# Substitutions in a minibinder against an activator of Hsp90 ATPase homologue

The target is the Activator of Hsp90 ATPase homologue 1/2-like C-terminal domain-containing protein from Bacteroidota.

Target sequence: MIHRIVEKSIMIHVKPEIVWQVFTNARLTRQMGGEYVTDWKTGSAFGWKGLDGRMYTNGKILDLVPGKMIRHDLLNDCNSKEQTAVITYHFHEKQGSTLLQAREEIMYAVTEKQYREVSQGWNAALEAVKQIAEANNIP

Starting binder sequence: DDDDDDDERRNRRAVRKVSRFVDENEDDLDKLSPDEVDDFLDAVYDEVSDVLDPESRETQAWYFFQANKYIRRKVAKLRAQ

This is the structural model for those sequences.
Amino acid sequence: MIHRIVEKSIMIHVKPEIVWQVFTNARLTRQMGGEYVTDWKTGSAFGWKGLDGRMYTNGKILDLVPGKMIRHDLLNDCNSKEQTAVITYHFHEKQGSTLLQAREEIMYAVTEKQYREVSQGWNAALEAVKQIAEANNIP
Amino acid sequence: DDDDDDDERRNRRAVRKVSRFVDENEDDLDKLSPDEVDDFLDAVYDEVSDVLDPESRETQAWYFFQANKYIRRKVAKLRAQ
């Protein structure tokens, strides 16, 4: 059951292929303190591993359109079927730039303060992706 | 290449410090009220501020966001039981 939805977007002044690599190319992803552990196939495990070796998130890829969309869930742990969230990223090309949209469907009750903090966290997280993508766009 | 190594070392230091703080406090999360969870998350941000610098603060926001997701899911699971 969806309790709350956060949807944020950011304009990134590089092509979607570069923004996609911030998620999929570990050399870029590790600049954000970790990397995804996955084989990038629908149905496969999908988790964020920090540079400390801890799996901060666990989930599965629900739908994937390479270079355009990632949909995955978050699970309570690797053995759980209980979804705590579903996250969707869309990589929309806009005349050589990318409109990156992130949507989180939160499956548990949150306070209004927690909801605002998740919302602010998405803004900061998308800014991180933008800065790495734009710093790595070599003409 | 040397610049990439220095950035990665700073990221590892920040990640390790946050990870240790989480480890030291994670077992007590089931005792916290919703407001106390918010206070705990504020304390996590404060603990990390010592290692962040202006050049890396924005890029490390993704990691903090993942750490917050980890904590909030732990709390949600404990309260569902």

All structures and binding effects described here are computed predictions, and nothing has been measured.

## Helix 3 and the flanking acidic residues

The first mutant combines D23S in helix 1, D38S in helix 2, and A67F and R73L in helix 3, and computed binding is essentially unchanged. Binder S23 gives up a salt bridge to target R54, while S38 gains a hydrogen bond to target E117. F67 rests against target Y56 as the alanine does, and L73 trades a hydrogen bond to that tyrosine's backbone for packing against target T84 and Y108. These changes may offset one another. The starting design remains the baseline.

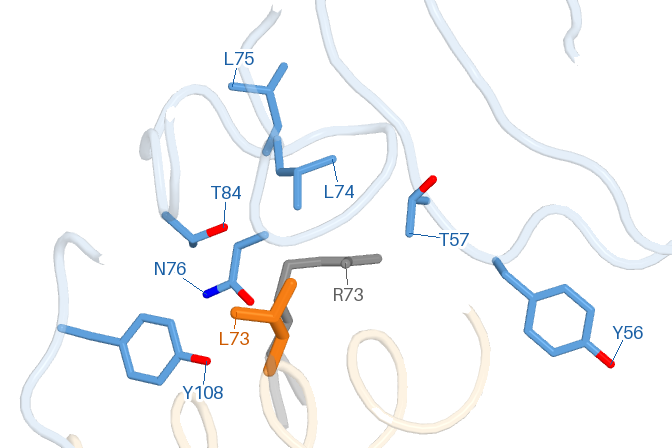
R73L near target Y56, T84 and Y108, with the old side chain in gray, the new one in orange and target residues in blue. Throughout, dashed lines are the polar contacts of just the one model drawn; the text counts only contacts that most of the models share.

Pairing V22Y in helix 1 with D42N in helix 2 gives a large predicted loss. In the baseline, V22 only grazes target R54, and D42 lies near the like charge of target E117. The mutant cannot be placed reliably on the target, so there are no new contacts to read. Removing a repulsion seems harmless, which makes the bulky tyrosine the likelier cause. Neither substitution is kept.

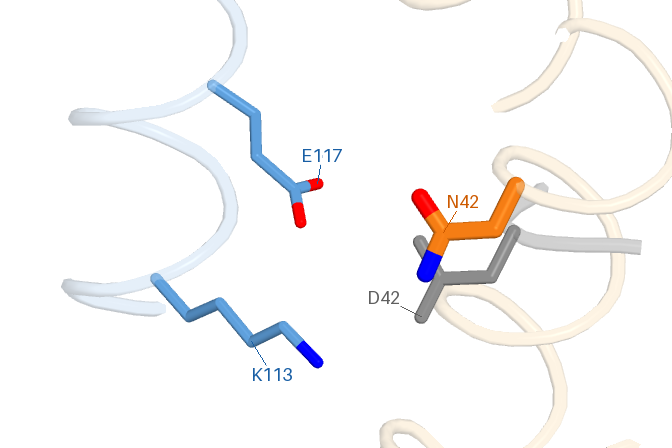
D42N, overlaid on the baseline pose, with target K113 and E117.

Q66L, alone in the middle of helix 3, comes out far behind in the prediction and is dropped. The glutamine lies against target W48, whereas the leucine mutant has no dependable binding arrangement. Leucine is a plausible partner for tryptophan, so the result suggests that this site depends on glutamine's polar amide or its shape.

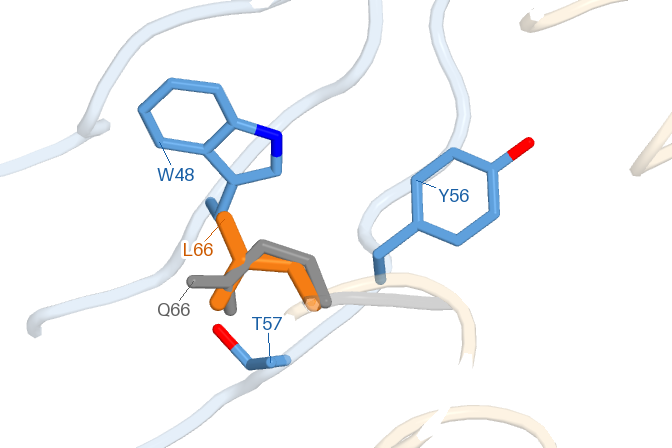
Q66L with target W48, Y56 and T57.

With E58D and A67E, both in helix 3, computed binding drops steeply. Baseline E58 contacts target Q131, and A67 sits against target Y56; the mutant's placement is too uncertain to compare. A shorter side chain at 58 could lose reach, and a carboxylate at 67 could be costly to bury beside an aromatic ring. This pair cannot separate the two effects, and it is discarded.

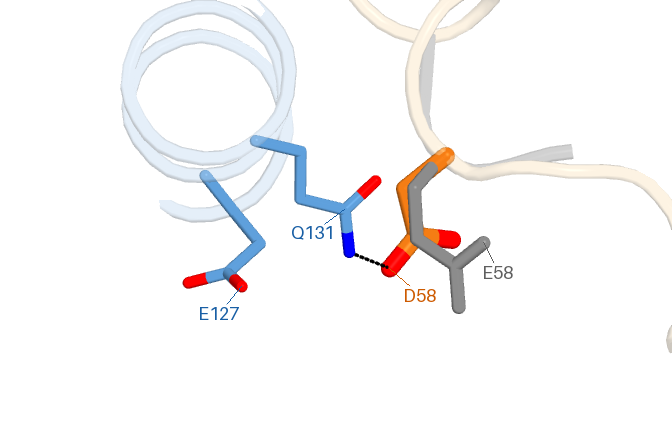
E58D with target E127 and Q131.

A67V on its own is level with the baseline by the score. Valine keeps the contact with target Y56, so a slightly larger nonpolar group appears to fit. Elsewhere, binder R73 gains a hydrogen bond to the backbone of target L75, and binder K69 loses contact with target L74. Alanine stays.

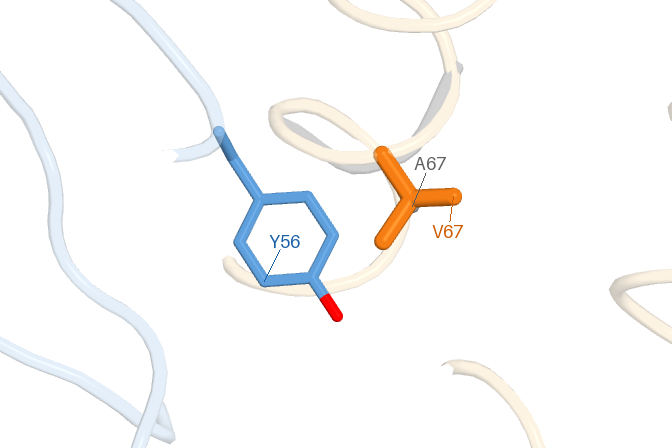
A67V beside target Y56.

## Around the target's G33, D52 and D77 loops

Q60M, early in helix 3, produces a large predicted gain. The glutamine has no persistent partner, while methionine settles against target G33. Glycine leaves its backbone exposed, and a flexible nonpolar side chain plausibly covers that surface well. Neighboring binder T59 gains a hydrogen bond to the backbone of target Q31 as binder N11 loses one. Binder D42 is no longer close to target E117, and binder K69 leaves target L74. This mutant becomes the baseline.

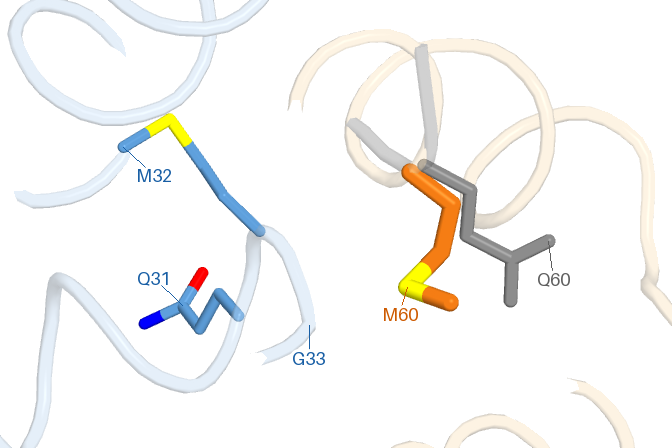
Q60M with target Q31, M32 and G33.

The predicted effect of V15K in helix 1 with Y63R in helix 3 is strongly negative. Baseline V15 lies against target L51 and D52. Binder Y63 touches target G33, W48 and Y56, hydrogen bonds to Y56, and shares a backbone hydrogen bond with target M32. No convincing complex emerges for the mutant, perhaps because long, charged side chains suit these packed sites poorly. Both are dropped.

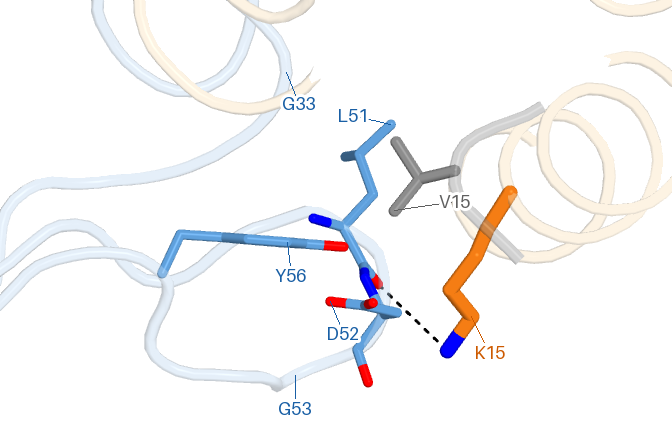
V15K with target G33, L51, D52 and Y56.

E58D and K77E, at opposite ends of helix 3, leave computed binding about where it is and are not adopted. D58 still touches target Q131 but loses the hydrogen bond to it. E77 loses the salt bridge to target D77 and lies against target N76 and C78. Neither polar link looks essential. The tolerance of D58 here also points to A67E as the likelier problem in the earlier pair.

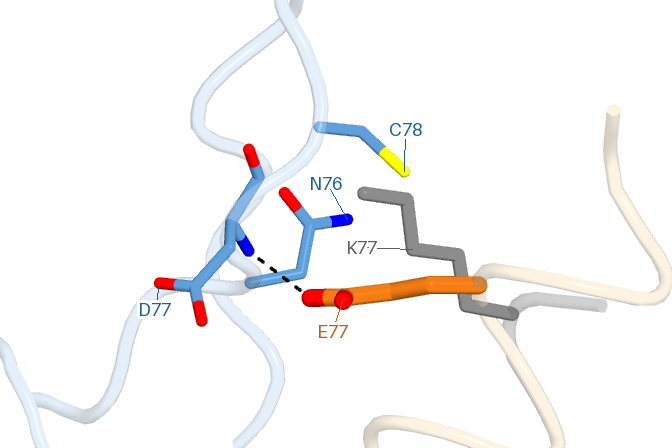
K77E with target N76, D77 and C78.

The mutant carrying S19H in helix 1 and A61G in helix 3 comes out ahead in the prediction. Like serine, histidine hydrogen bonds to target D52 and R54, and its ring extends the packing from D52 to R54. G61 gives up alanine's contact with target A124, while binder K69 regains target L74 and binder E58 comes near the like charge of target E127. Fuller coverage of the loop by histidine may explain the gain, although neither substitution is tested alone. Both enter the baseline.

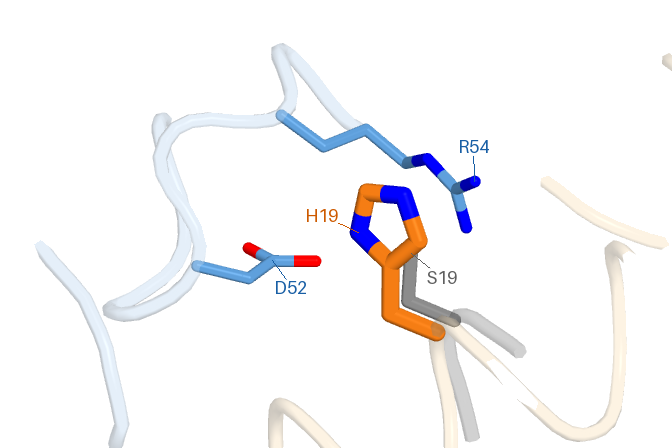
S19H with target D52 and R54.

D4E near the binder's N terminus and F65M in helix 3 are together neutral in the prediction. E4 loses the salt bridge that aspartate makes with target R27. M65 covers the same target residues as phenylalanine, G121, W122 and A125, suggesting that this helical patch accepts nonpolar bulk with or without a ring. The baseline is unchanged.

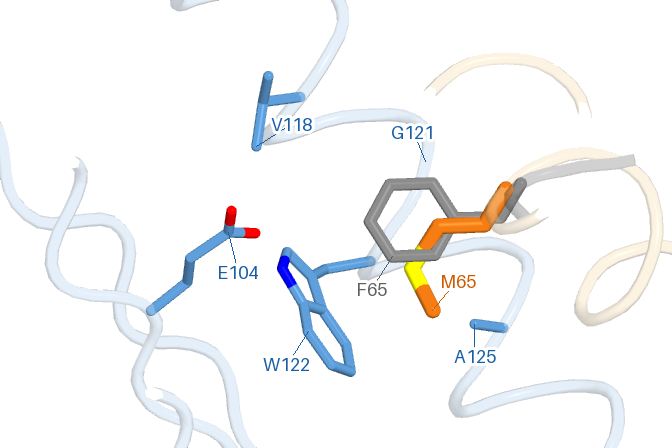
F65M with target G121, W122 and A125.

## Helices 1 and 3 beside target L51 to Y56

R12Y in helix 1, combined with E58Y, Y63R and R73Q in helix 3, is far inferior by the score. Baseline R12 hydrogen bonds to the backbone of target L51, E58 to target Q131, and R73 to the backbones of target Y56 and N76. The mutant has no trustworthy bound structure in which to follow these links. Y63R has now appeared in two such mutants, which suggests that the tyrosine matters without isolating its effect. None of the four is kept.

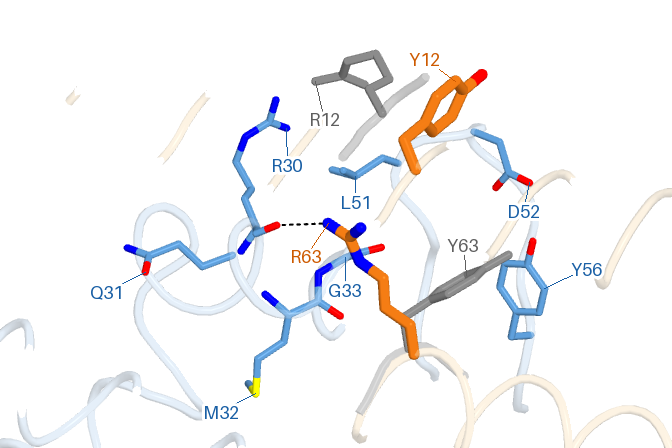
Y63R and R12Y with target M32, G33, L51 and Y56.

V22Y, this time alone, sends computed binding sharply down. Valine skims target R54, and tyrosine only brushes target Y56, so the added ring gains little. On helix 3, binder K69 loses target L74, and binder R73 loses both its packing and its hydrogen bond with target N76. The ring may disturb how the binder's helices sit together, though the local contacts do not explain so large an effect. Valine is retained.

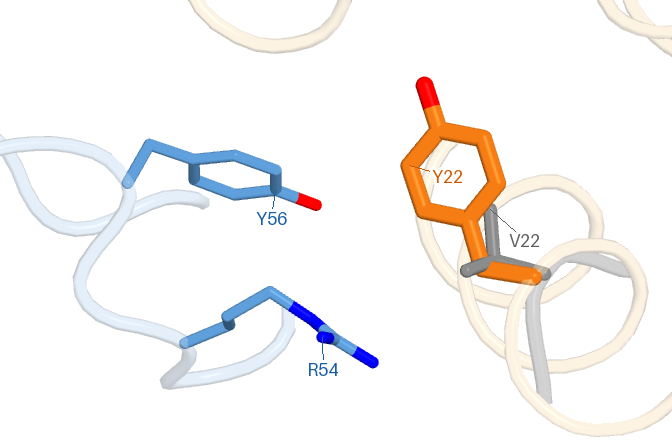
V22Y with target R54 and Y56.

Combining V15R and R73M brings a large predicted loss. R15 keeps valine's contact with target L51 but loses target D52. Nearby, binder R12 lets go of target L51, and binder H19 loses its hydrogen bond to target R54. M73 replaces hydrogen bonds to the target backbone with packing against target T57, L74 and T84. Since the first mutant tolerates leucine at 73, disruption of helix 1 by R15 is the likelier cause. The pair is rejected.

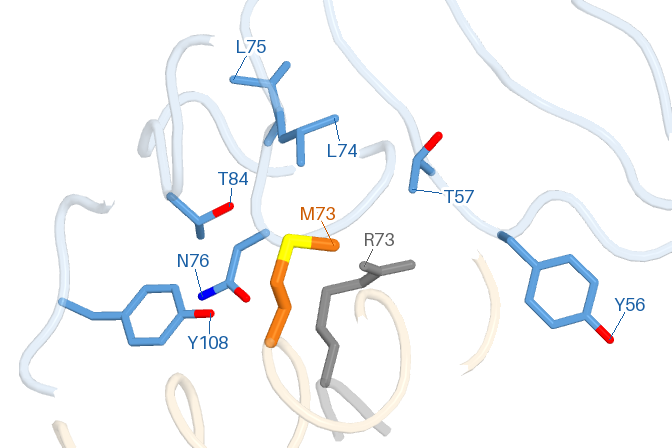
R73M with target Y56, T57, L74, N76 and T84.

## The target's helical edge and neighboring loops

A mutant with R16I in helix 1 and E55K, E58V and K69R in helix 3 is superior by the score. I16 packs against target D52, which the arginine scarcely reaches. V58 keeps contact with target E127 and Q131, giving up a hydrogen bond but removing a negative charge beside E127. K55 makes a glancing contact with target Q131 where glutamate has no steady partner, and R69 preserves lysine's packing with target L74 and salt bridge to target E104. Less repulsion and added packing could both contribute. All four pass into the baseline.

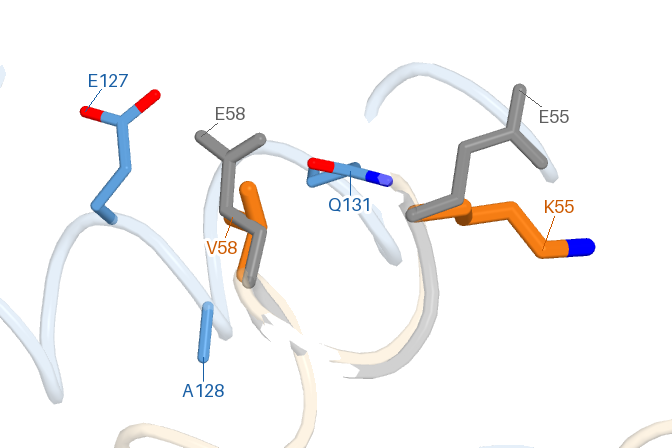
E58V and E55K with target E127, A128 and Q131.

For T59Y with A67F, both in helix 3, the predicted effect is negative. Y59 touches target Q31, Q131 and I132 but lacks threonine's hydrogen bond to the Q31 backbone. Binder I16 also loses target D52, and binder V58 loses target E127. F67 stays against target Y56, as in the neutral first mutant, so suspicion falls mainly on the larger residue at 59. Neither is carried forward.

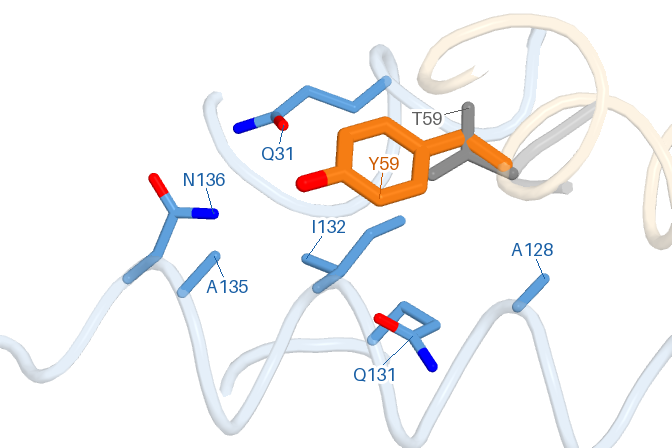
T59Y with target Q31, Q131 and I132.

V15L with Y63I falls far behind in the prediction and is set aside. L15 reaches beyond valine's partners to target G50 and Y56. I63 retains only target G33, losing the tyrosine's contacts with target Y56 and its backbone hydrogen bond to target M32. Binder I16 and H19 stop packing against target D52, and the salt bridge from binder D23 to target R54 disappears. Helix 1 may be shifting into space vacated by the tyrosine, at the expense of its own contacts.

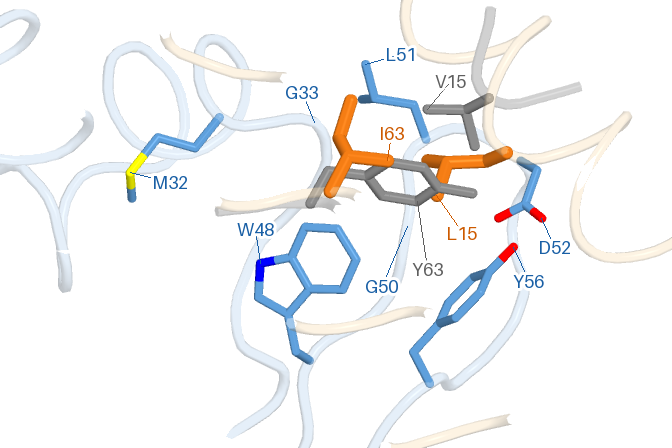
V15L and Y63I with target M32, G33, L51, D52 and Y56.

I16V in helix 1, D38Q in helix 2, and K55I and N68D in helix 3 make no appreciable difference to computed binding. The shorter V16 loses target D52, while I55 makes fuller contact with target Q131. Q38 lies against target E117, shedding both aspartate's repulsion there and its salt bridge to target K113. Position 68 has no lasting target contact with either residue. The exchanges appear to balance, and the baseline stands.

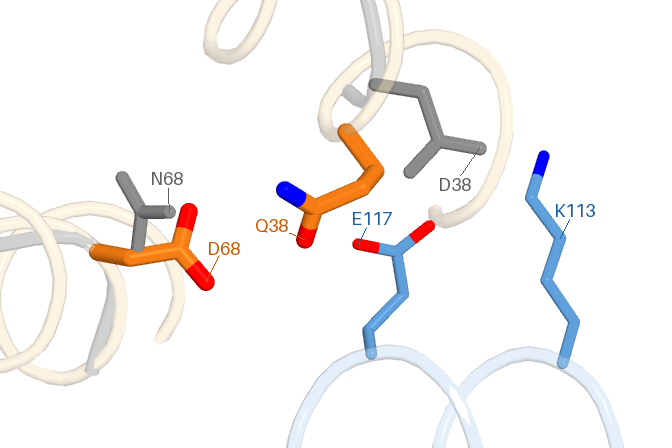
D38Q and N68D with target K113 and E117.

## The whole interface

The best design by the score carries R16I, S19H, E55K, E58V, Q60M, A61G and K69R. It comes out far ahead of the start in the prediction, and its interface is modelled with confidence.

Final binder sequence: DDDDDDDERRNRRAVIKVHRFVDENEDDLDKLSPDEVDDFLDAVYDEVSDVLDPKSRVTMGWYFFQANRYIRRKVAKLRAQ

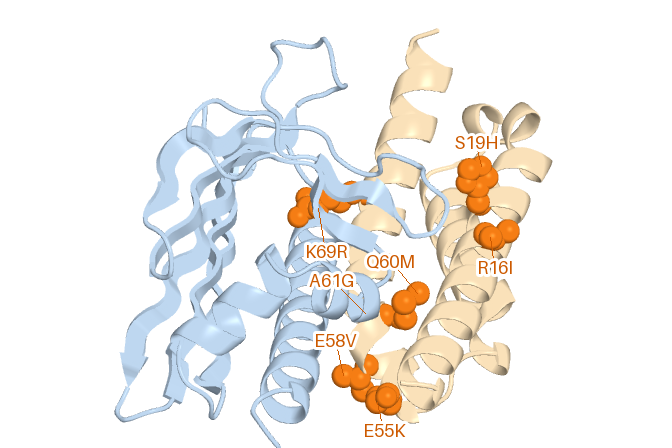
The final complex, with the target in pale blue, the binder in pale orange and side chains that differ from the start as orange spheres.

The predictions favor an interface centered on the nonpolar and aromatic face of helix 3. Binder W62, never varied, sits among target F23, M32, Y36, W48, Y89, A125 and V129. Methionine at 60, covering target G33, is the one gain traced to a single substitution. Around these, the favored residues are threonine at 59 for its hydrogen bond, tyrosine at 63 against target Y56, and glutamine at 66 against target W48. Position 65 accepts phenylalanine or methionine, and alanine suffices at 67.

On helix 1, the predictions favor compact valines at 15 and 22, with isoleucine at 16 and histidine at 19 against the target's D52 loop. Toward the rim, the best design has an uncharged residue at 58 beside target E127, and positive residues at 69 and 72 opposite target E104 and E117. Positions 23, 38, 73 and 77 appear more forgiving.

The predictions argue most directly against tyrosine at 22 and leucine at 66. On the evidence of combined substitutions, they also disfavor replacing Y63, placing a long positive side chain at 15, putting a bulky ring at 59, or introducing a negative charge at 67.